Mutations in a nanobody against a CRISPR-associated protein

The target is a bacterial CRISPR-associated protein, and the binder is a nanobody. Residues are numbered sequentially along each chain.

Target sequence: MVRQVYSEMERCHSNKNTTWFVTRHAGAQEWAFDEGLKVDQVVDHLDTDEVKKGDIVIGSLPVNMVASLNEKGVRYFHLILQIPREMRGKHLSADRMRSFGARIEEYVVVKRTKKIVDNDINENFAR

Starting nanobody sequence: QVQLVESGGGLVQAGGTLKLSCAASGSTSSINIMAWYRQAPGKQRELVASISIIGRTDYADSVKGRFTISKDNAENTLYLRMNSLKPEDTAVYYCKARVSTRGGRYDYWGQGTQVTVSS

Modelled complex:
């Protein structure tokens, strides 16, 4: 009984959200572990229907997908790598990811929405 | 370069509460993970709690449910709230930051702050 209560409390205090690492790099899981990032899922393709509000996504996603994720309350961290031309398209080991300066930075992308107002018509005319 | 300055240590009776702070300055945007370590006399330095840039936390089993790590990103300050303190929590507590750059990974340490829990 007490053990079950502590397990449920620990589960309630644990992160309910999923951290996704979207990458095709073979060394990604080892790299993330070494960096202390606590990634839950490493996938080579993100199914956005499985991503929930409060989740975290790490990857190199197109800006329109990042904007959509941000709108649904998903935090996005961009994987930054300085990949030499001869290594482009290859699946990197954790050692190569480190040597190419792998790091993450958080971004918010907002899609611009145009409104149709009288001022917009005048602004276009002045061009 | 990152500089770390701990504060908030002191003497407290068993069952008491303390809150440690670690102010980070310098190139703090490159910090991937911050952590609290502790070293009791005659023992090796041990991990107490960590928090990553994405906000994921981890705790040593001996402090789970009693200690809470958190970070104020606006102030670049790491915290450790310690509740239900025990004499075995007596140690020097150190703040650590790990920075990842193109030149490699670097660990930075604070000077430490003494926590003493009397029975």
């Amino acid at each position: 009984m007490v053990r079950q209560v502590y397990s449920e409390m620990e589960r309630c205090h644990s992160n309910k959200n999923t951290t996704w690492f979207v990458t095709r790099h073979a060394g990604a899981q080892e790299w993330a572990f070494d960096e202390g990032l606590k990634v839950d899922q490493v996938v080579d393709h993100l199914d956005t229907d499985e991503v929930k509000k409060g989740d975290i996504v790490i990857g190199s996603l197109p800006v329109n997908m990042v904007a959509s994720l941000n709108e649904k309350g998903v935090r996005y961290f961009h994987l930054i790598l300085q990949i030499p031309r001869e290594m482009r398209g290859k699946h990197l080991s954790a050692d190569r990811m480190r040597s190419f300066g792998a790091r993450i930075e958080e971004y918010v992308v907002v899609k611009r929405t145009k409104k149709i107002v009288d001022n917009d018509i005048n602004e276009n005319f002045a061009r | 370069q990152v500089q770390l300055v701990e504060s908030g240590g002191g003497l407290v009776q068993a069952g008491g509460t303390l809150k440690l702070s670690c102010a980070a300055s310098g190139s703090t945007s490159s910090i991937n993970i911050m952590a609290w370590y502790r070293q009791a006399p005659g023992k090796q330095r041990e991990l107490v709690a960590s928090i990553s840039i994405i906000g994921r936390t981890d705790y040593a089993d001996s402090v789970k449910g009693r200690f809470t790590i958190s970070k104020d990103n606006a102030e670049n300050t790491l915290y450790l709230r310690m509740n239900s303190l025990k004499p075995e929590d007596t140690a020097v507590y150190y703040c650590k930051a790990r920075v990842s750059t193109r030149g490699g990974r670097y660990d930075y340490w604070g000077q430490g702050t003494q926590v003493t829990v009397s029975s």

Every structure and every verdict on binding below comes from computer prediction, not from measurement.

The first design carries the mutation Arg102 to Lys, in CDR3, the nanobody's third binding loop. It comes out level with the starting design in the prediction, so the starting design remains the best design so far. Neither version is placed on the target with any confidence, so contacts cannot be compared. Lysine keeps arginine's positive charge, which may be why little changes.

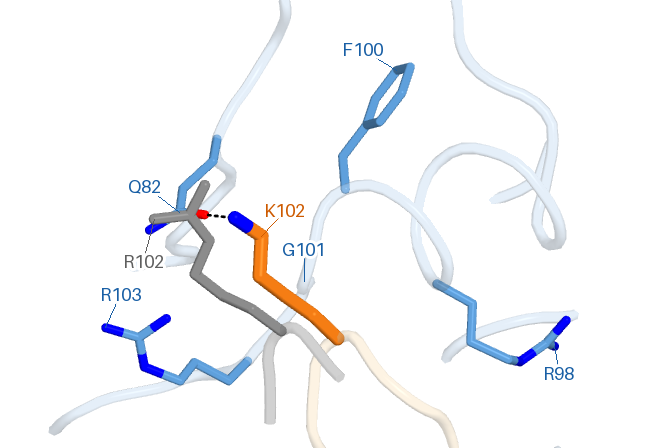
Arg102 to Lys in the binder, with the old side chain in gray, the new one in orange, and target residues Gln82, Arg98, Phe100, Gly101 and Arg103 in blue. In every panel, a dashed line is a polar contact in that particular model; some don't hold up in repeat predictions, and the text doesn't count them.

The next design changes Ser52 to Leu in CDR2, the second binding loop. Predicted binding is weaker, and the mutation is dropped. The placement is again too uncertain to show what either side chain touches. Leucine is larger than serine and nonpolar, so it may suit this spot poorly, but no contact confirms that.

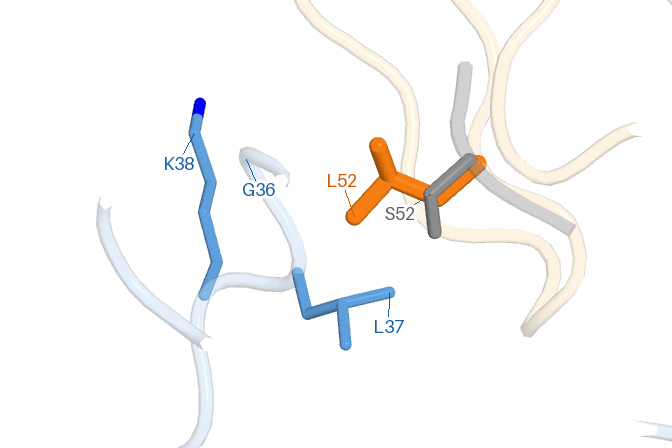
Ser52 to Leu in the binder, beside target residues Gly36, Leu37 and Lys38.

Two CDR2 mutations come together in the following design: Ile54 to Asp and Asp58 to Tyr. The predicted effect is negative, and the starting design stays in place. One mutation puts a negative charge where a nonpolar side chain was, while the other removes a negative charge. Either could be responsible; without a trustworthy placement, the pair cannot be untangled.

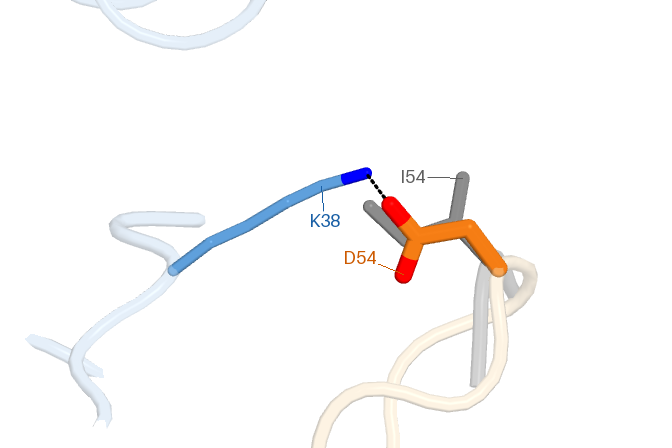
Ile54 to Asp in the binder, near target residue Lys38, with the old binder laid onto the new pose.

Another design pairs Ile54 to Ala in CDR2 with Ser100 to Pro in CDR3. It comes out behind in the prediction and is not kept. Alanine is nonpolar like isoleucine but much smaller, so lost bulk at position 54 may matter. The proline at position 100 is an equally open suspect, and the contacts remain unresolved.

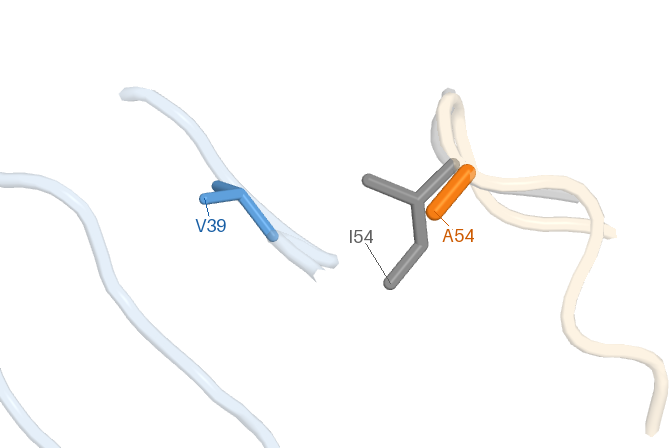
Ile54 to Ala in the binder, near target residue Val39, with the old binder laid onto the new pose.

Ile33 to Thr in CDR1, the first binding loop, is then combined with Arg105 to Tyr in CDR3. This design is predicted to weaken binding, so the starting design is still the reference. The changes swap a nonpolar side chain for a polar one and a positive charge for an uncharged aromatic ring. With no dependable contacts before or after, the loss cannot be assigned to either.

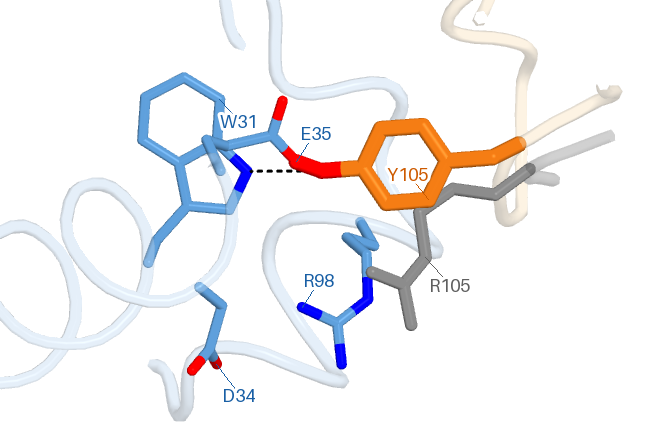
Arg105 to Tyr in the binder, near target residues Trp31, Asp34, Glu35 and Arg98.

Position 54 in CDR2 changes again, alone this time: Ile54 to Leu. Predicted binding is stronger, and this becomes the best design so far. The interface can now be read. Leu54 sits against the target's Leu37, Ile56, Ile58 and Phe77, and its backbone hydrogen-bonds to the target's Arg75. A nonpolar side chain plausibly suits such a nonpolar patch. Why leucine outdoes the equally nonpolar isoleucine is not clear, because the earlier contacts are unknown.

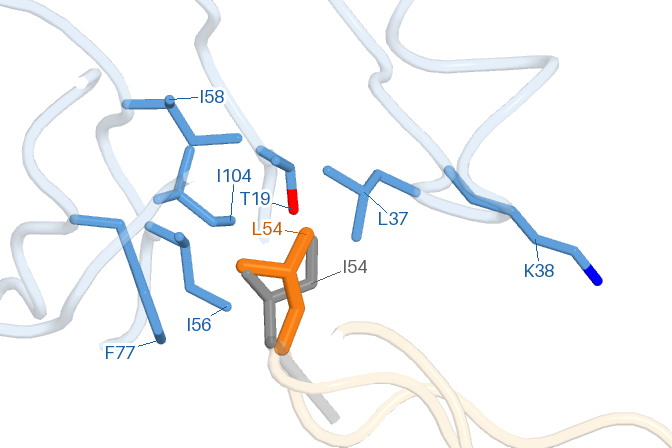
Ile54 to Leu in the binder, with target residues Thr19, Leu37, Lys38, Ile56, Ile58, Phe77 and Ile104.

The next design builds on Leu54 with Ser52 to Asp and Thr57 to Val in CDR2 and Ser100 to Lys in CDR3. It falls far behind in the prediction, and all three mutations are discarded. Beforehand, Ser100 hydrogen-bonds to the target's Glu35, Ser52 lies at the edge of Gly36 and Leu37, and Thr57 has no lasting contact. Afterwards the binder is no longer placed with confidence. The lost hydrogen bond may contribute, but the mutations were not tested separately.

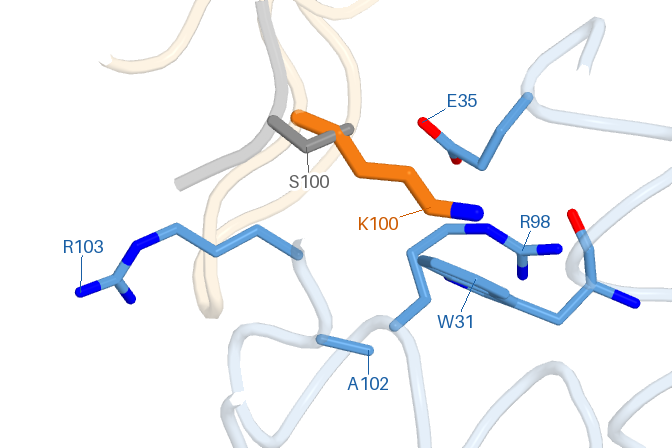
Ser100 to Lys in the binder, near target residues Trp31, Glu35, Arg98, Ala102 and Arg103, with the variant laid onto the earlier design's pose.

Three mutations again arrive together: Asn32 to Gln in CDR1, Leu54 to Ile in CDR2 and Arg102 to Ser in CDR3. The design comes out ahead in the prediction and is carried forward. Asn32 had hydrogen-bonded to the target's Glu35; Gln32 instead lies against Arg103 and hydrogen-bonds to the backbone of Ile104. Ile54 stays against Leu37, Ile56 and Phe77 but gives up Ile58 and the backbone hydrogen bond to Arg75. Ser102 loses the hydrogen bond that Arg102 made to Gln82, though it still rests on that residue. The binder's Arg105 also stops packing against Glu35. Gln32's longer reach may help, but the gain belongs to the set.

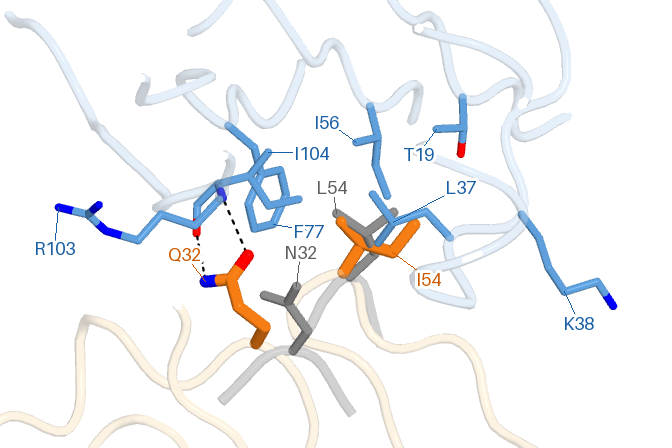
Leu54 to Ile and Asn32 to Gln in the binder, with target residues Thr19, Leu37, Lys38, Ile56, Phe77, Arg103 and Ile104.

Ile53 to Met, in CDR2, is tested alone. It is predicted to weaken binding, so Ile53 is retained. Both side chains are nonpolar, and both rest against the target's Phe77 and Ile104. The contacts therefore do not explain the drop.

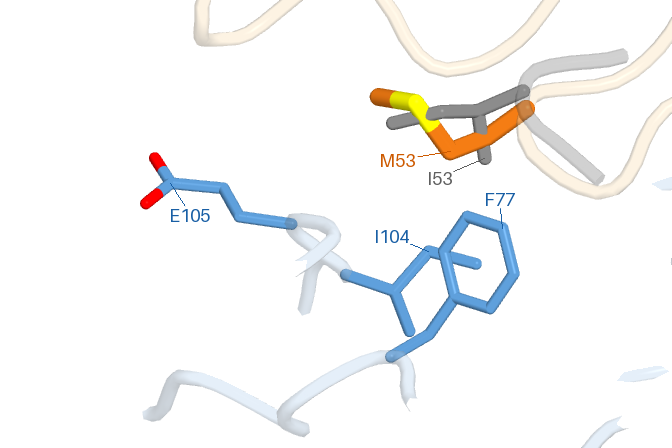
Ile53 to Met in the binder, beside target residues Phe77, Ile104 and Glu105.

Arg56 to Asp in CDR2 is joined by Thr101 to Gly in CDR3. The predicted effect is positive, and the pair enters the best design so far. Arg56 had a salt bridge with the target's Asp40 and a hydrogen bond to Thr19, and both disappear. Asp56 keeps the hydrogen bond to the backbone of Lys38 and the packing against that residue. Position 101 stays at the fringe of Gly101 and Arg103, while Ile53 no longer rests on Phe77. On contacts alone the gain is surprising. One possible reason is that aspartate sets a negative charge beside positive Lys38, where arginine set a like one.

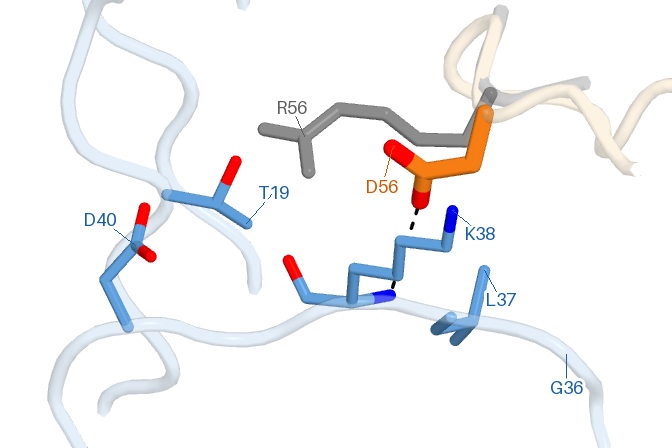
Arg56 to Asp in the binder, with target residues Thr19, Gly36, Leu37, Lys38 and Asp40.

In CDR1, Ser30 is changed to Lys. Predicted binding is about the same, and the mutation is not adopted. Ser30 had a hydrogen bond to the target's Glu105. Lys30 gives that up and lies along Arg103 instead, with two positive charges close together. The added packing may roughly offset the lost hydrogen bond and the charge repulsion.

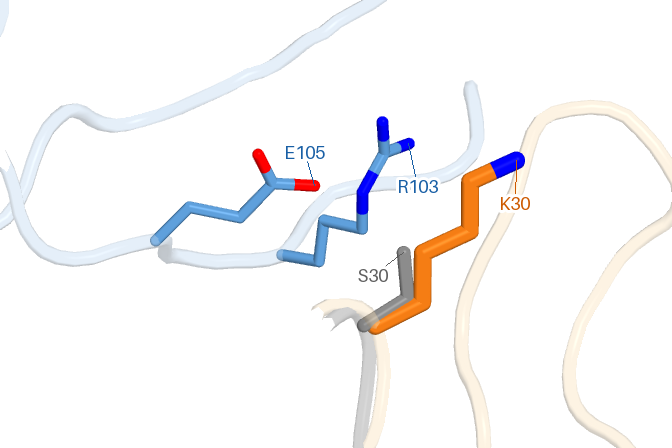
Ser30 to Lys in the binder, near target residues Arg103 and Glu105, with the old binder laid onto the new pose.

A further design puts Arg at position 30 and Pro at position 105: Ser30 to Arg with Arg105 to Pro. It comes out behind in the prediction, and neither mutation is kept. Arg30 meets the target's Arg103 much as lysine did. At the other site, Arg105 had a salt bridge with Glu35 and packed against the target's Arg98; Pro105 only grazes Arg98. The binder also settles differently, and its Gly103 gains a backbone hydrogen bond with the target's Ser99. Losing the charged partner for Glu35 is a plausible cost, though the pair leaves the cause unsettled.

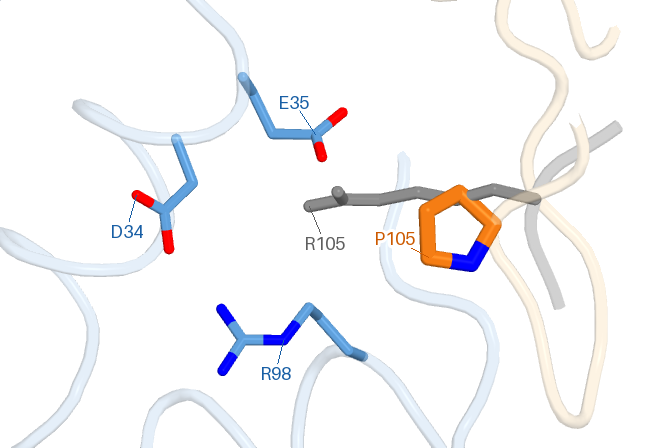
Arg105 to Pro in the binder, near target residues Asp34, Glu35 and Arg98.

Gln32 in CDR1 is now changed to Ser, with nothing else altered. Predicted binding is weaker, so Gln32 stays. Glutamine packs against the target's Arg103 and hydrogen-bonds to the backbone of Ile104. Serine loses both, makes only a light contact with Glu35, and the binder shifts its position. Serine is probably too short to replace what glutamine does here.

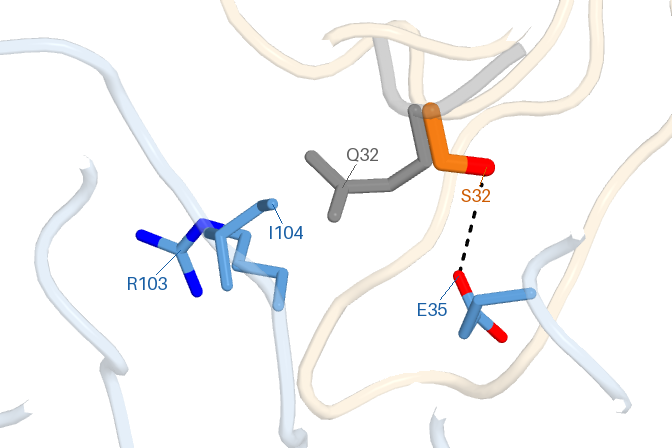
Gln32 to Ser in the binder, with target residues Glu35, Arg103 and Ile104.

Ser102 to Asn returns to CDR3. The design comes out level with the best design so far, which is left as it was. Ser102 lies at the margin of the target's Gln82 and Gly101, whereas Asn102 forms a hydrogen bond to Gln82. That extra polar contact brings no predicted benefit, perhaps because it sits at the margin of the interface.

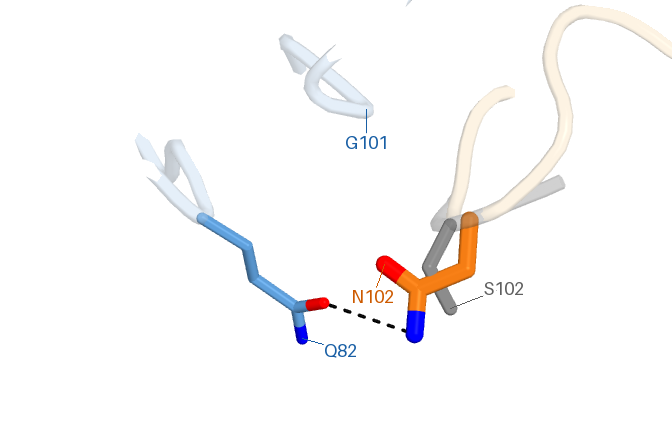
Ser102 to Asn in the binder, beside target residues Gln82 and Gly101.

Ile53 to Arg gives position 53 a long, charged side chain. The predicted effect is negative, and isoleucine remains. Ile53 had packed on the target's Ile104. Arg53 still does, adding contact with Glu105 and a hydrogen bond to the backbone of Ile104, but the binder moves. A positive charge beside nonpolar Ile104 may cost more than the new contacts return.

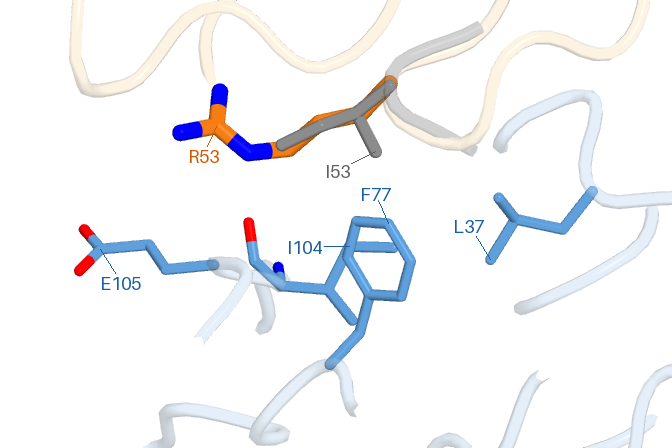
Ile53 to Arg in the binder, with target residues Leu37, Phe77, Ile104 and Glu105.

The same CDR2 position is then changed from Ile53 to Pro. The design is predicted to strengthen binding and becomes the best design so far. Pro53 packs on the target's Leu37 as well as Ile104. The binder shifts, and with it Ile54 regains contact with Ile58 while the binder's Arg98 forms a salt bridge with Glu35. A compact nonpolar side chain appears to fit here, perhaps partly by letting its neighbors settle better.

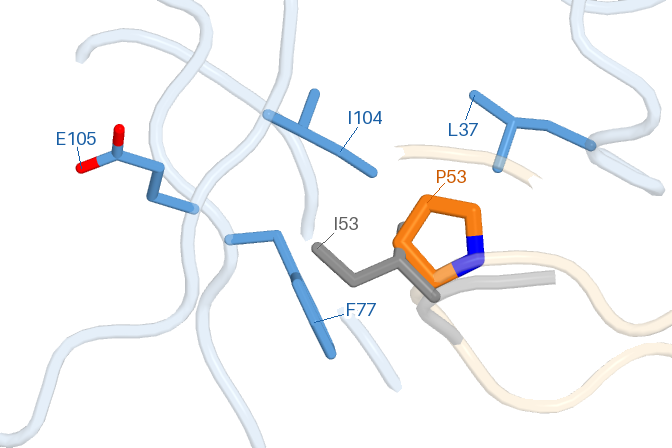
Ile53 to Pro in the binder, with target residues Leu37, Phe77, Ile104 and Glu105.

Three lysines are introduced together: Ile33 to Lys in CDR1, with Arg98 to Lys and Arg105 to Lys in CDR3. This design comes out behind in the prediction, and the mutations are rejected. Lys33 stays at the edge of the target's Glu35 and Gly36, as isoleucine did, and Lys105 keeps the salt bridge with Glu35. The binder's Arg98, however, had a salt bridge with Glu35 and a hydrogen bond to the backbone of Asp34; Lys98 only skims both residues. Ser102 gains a hydrogen bond to Gln82. The loss at position 98 is the clearest change, but it was not isolated.

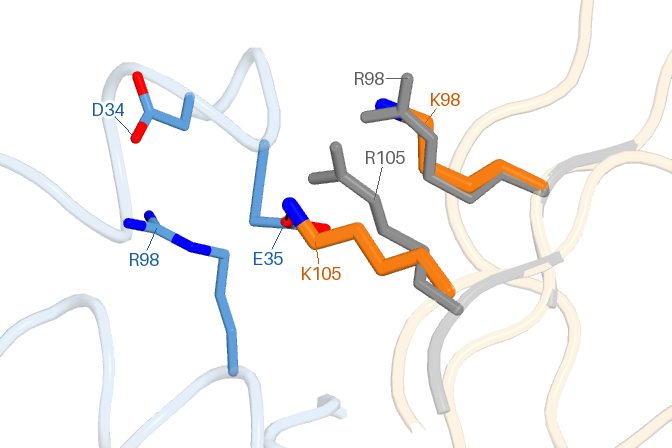
Arg105 to Lys and Arg98 to Lys in the binder, near target residues Asp34, Glu35 and Arg98, with the old binder laid onto the new pose.

The design with Pro53 is therefore the best overall, with predicted binding far stronger than the starting design's. It differs from the start by Gln32, Pro53, Asp56, Gly101 and Ser102; position 54 is isoleucine again. Confidence in its modelled interface is moderate.

Best nanobody sequence: QVQLVESGGGLVQAGGTLKLSCAASGSTSSIQIMAWYRQAPGKQRELVASISPIGDTDYADSVKGRFTISKDNAENTLYLRMNSLKPEDTAVYYCKARVSGSGGRYDYWGQGTQVTVSS

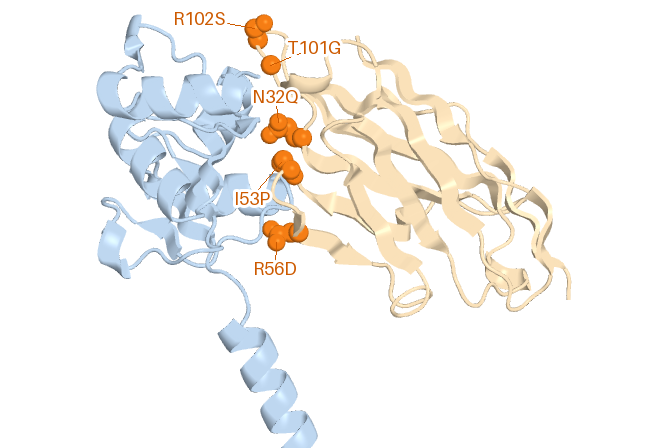
The whole complex, with the target in pale blue, the binder in pale orange, and the side chains that differ from the start as orange spheres.

The predictions favor a binder whose CDR2 offers nonpolar side chains to the target's Leu37, Ile56, Ile58 and Phe77. Position 54 wants a bulky one: leucine and isoleucine both appear in designs that gain, while aspartate and alanine appear only in pairs that lose. Position 53 favors proline over isoleucine, and isoleucine over methionine or arginine, each tested alone. Nearby, the target's Lys38 suits negative charge. Asp56 lies against it and Asp58 forms a salt bridge with it, though neither position was tested alone. Ser52 is best left small and uncharged, since leucine alone and aspartate within a set both accompany losses.

In CDR3, the target's Glu35 calls for positive charge, supplied by the binder's Arg98 and Arg105. Every design that replaces either arginine loses ground, always alongside other mutations. In CDR1, position 32 favors a side chain long and polar enough to reach Arg103 and the backbone of Ile104; glutamine does this and serine does not. Added positive charge at position 30, close to the target's Arg103, brings no gain. Position 102 is forgiving, so effort there is less likely to pay. What the predictions advise against is charge or lost bulk at position 54, a long or charged side chain at position 53, and the loss of the arginines facing Glu35.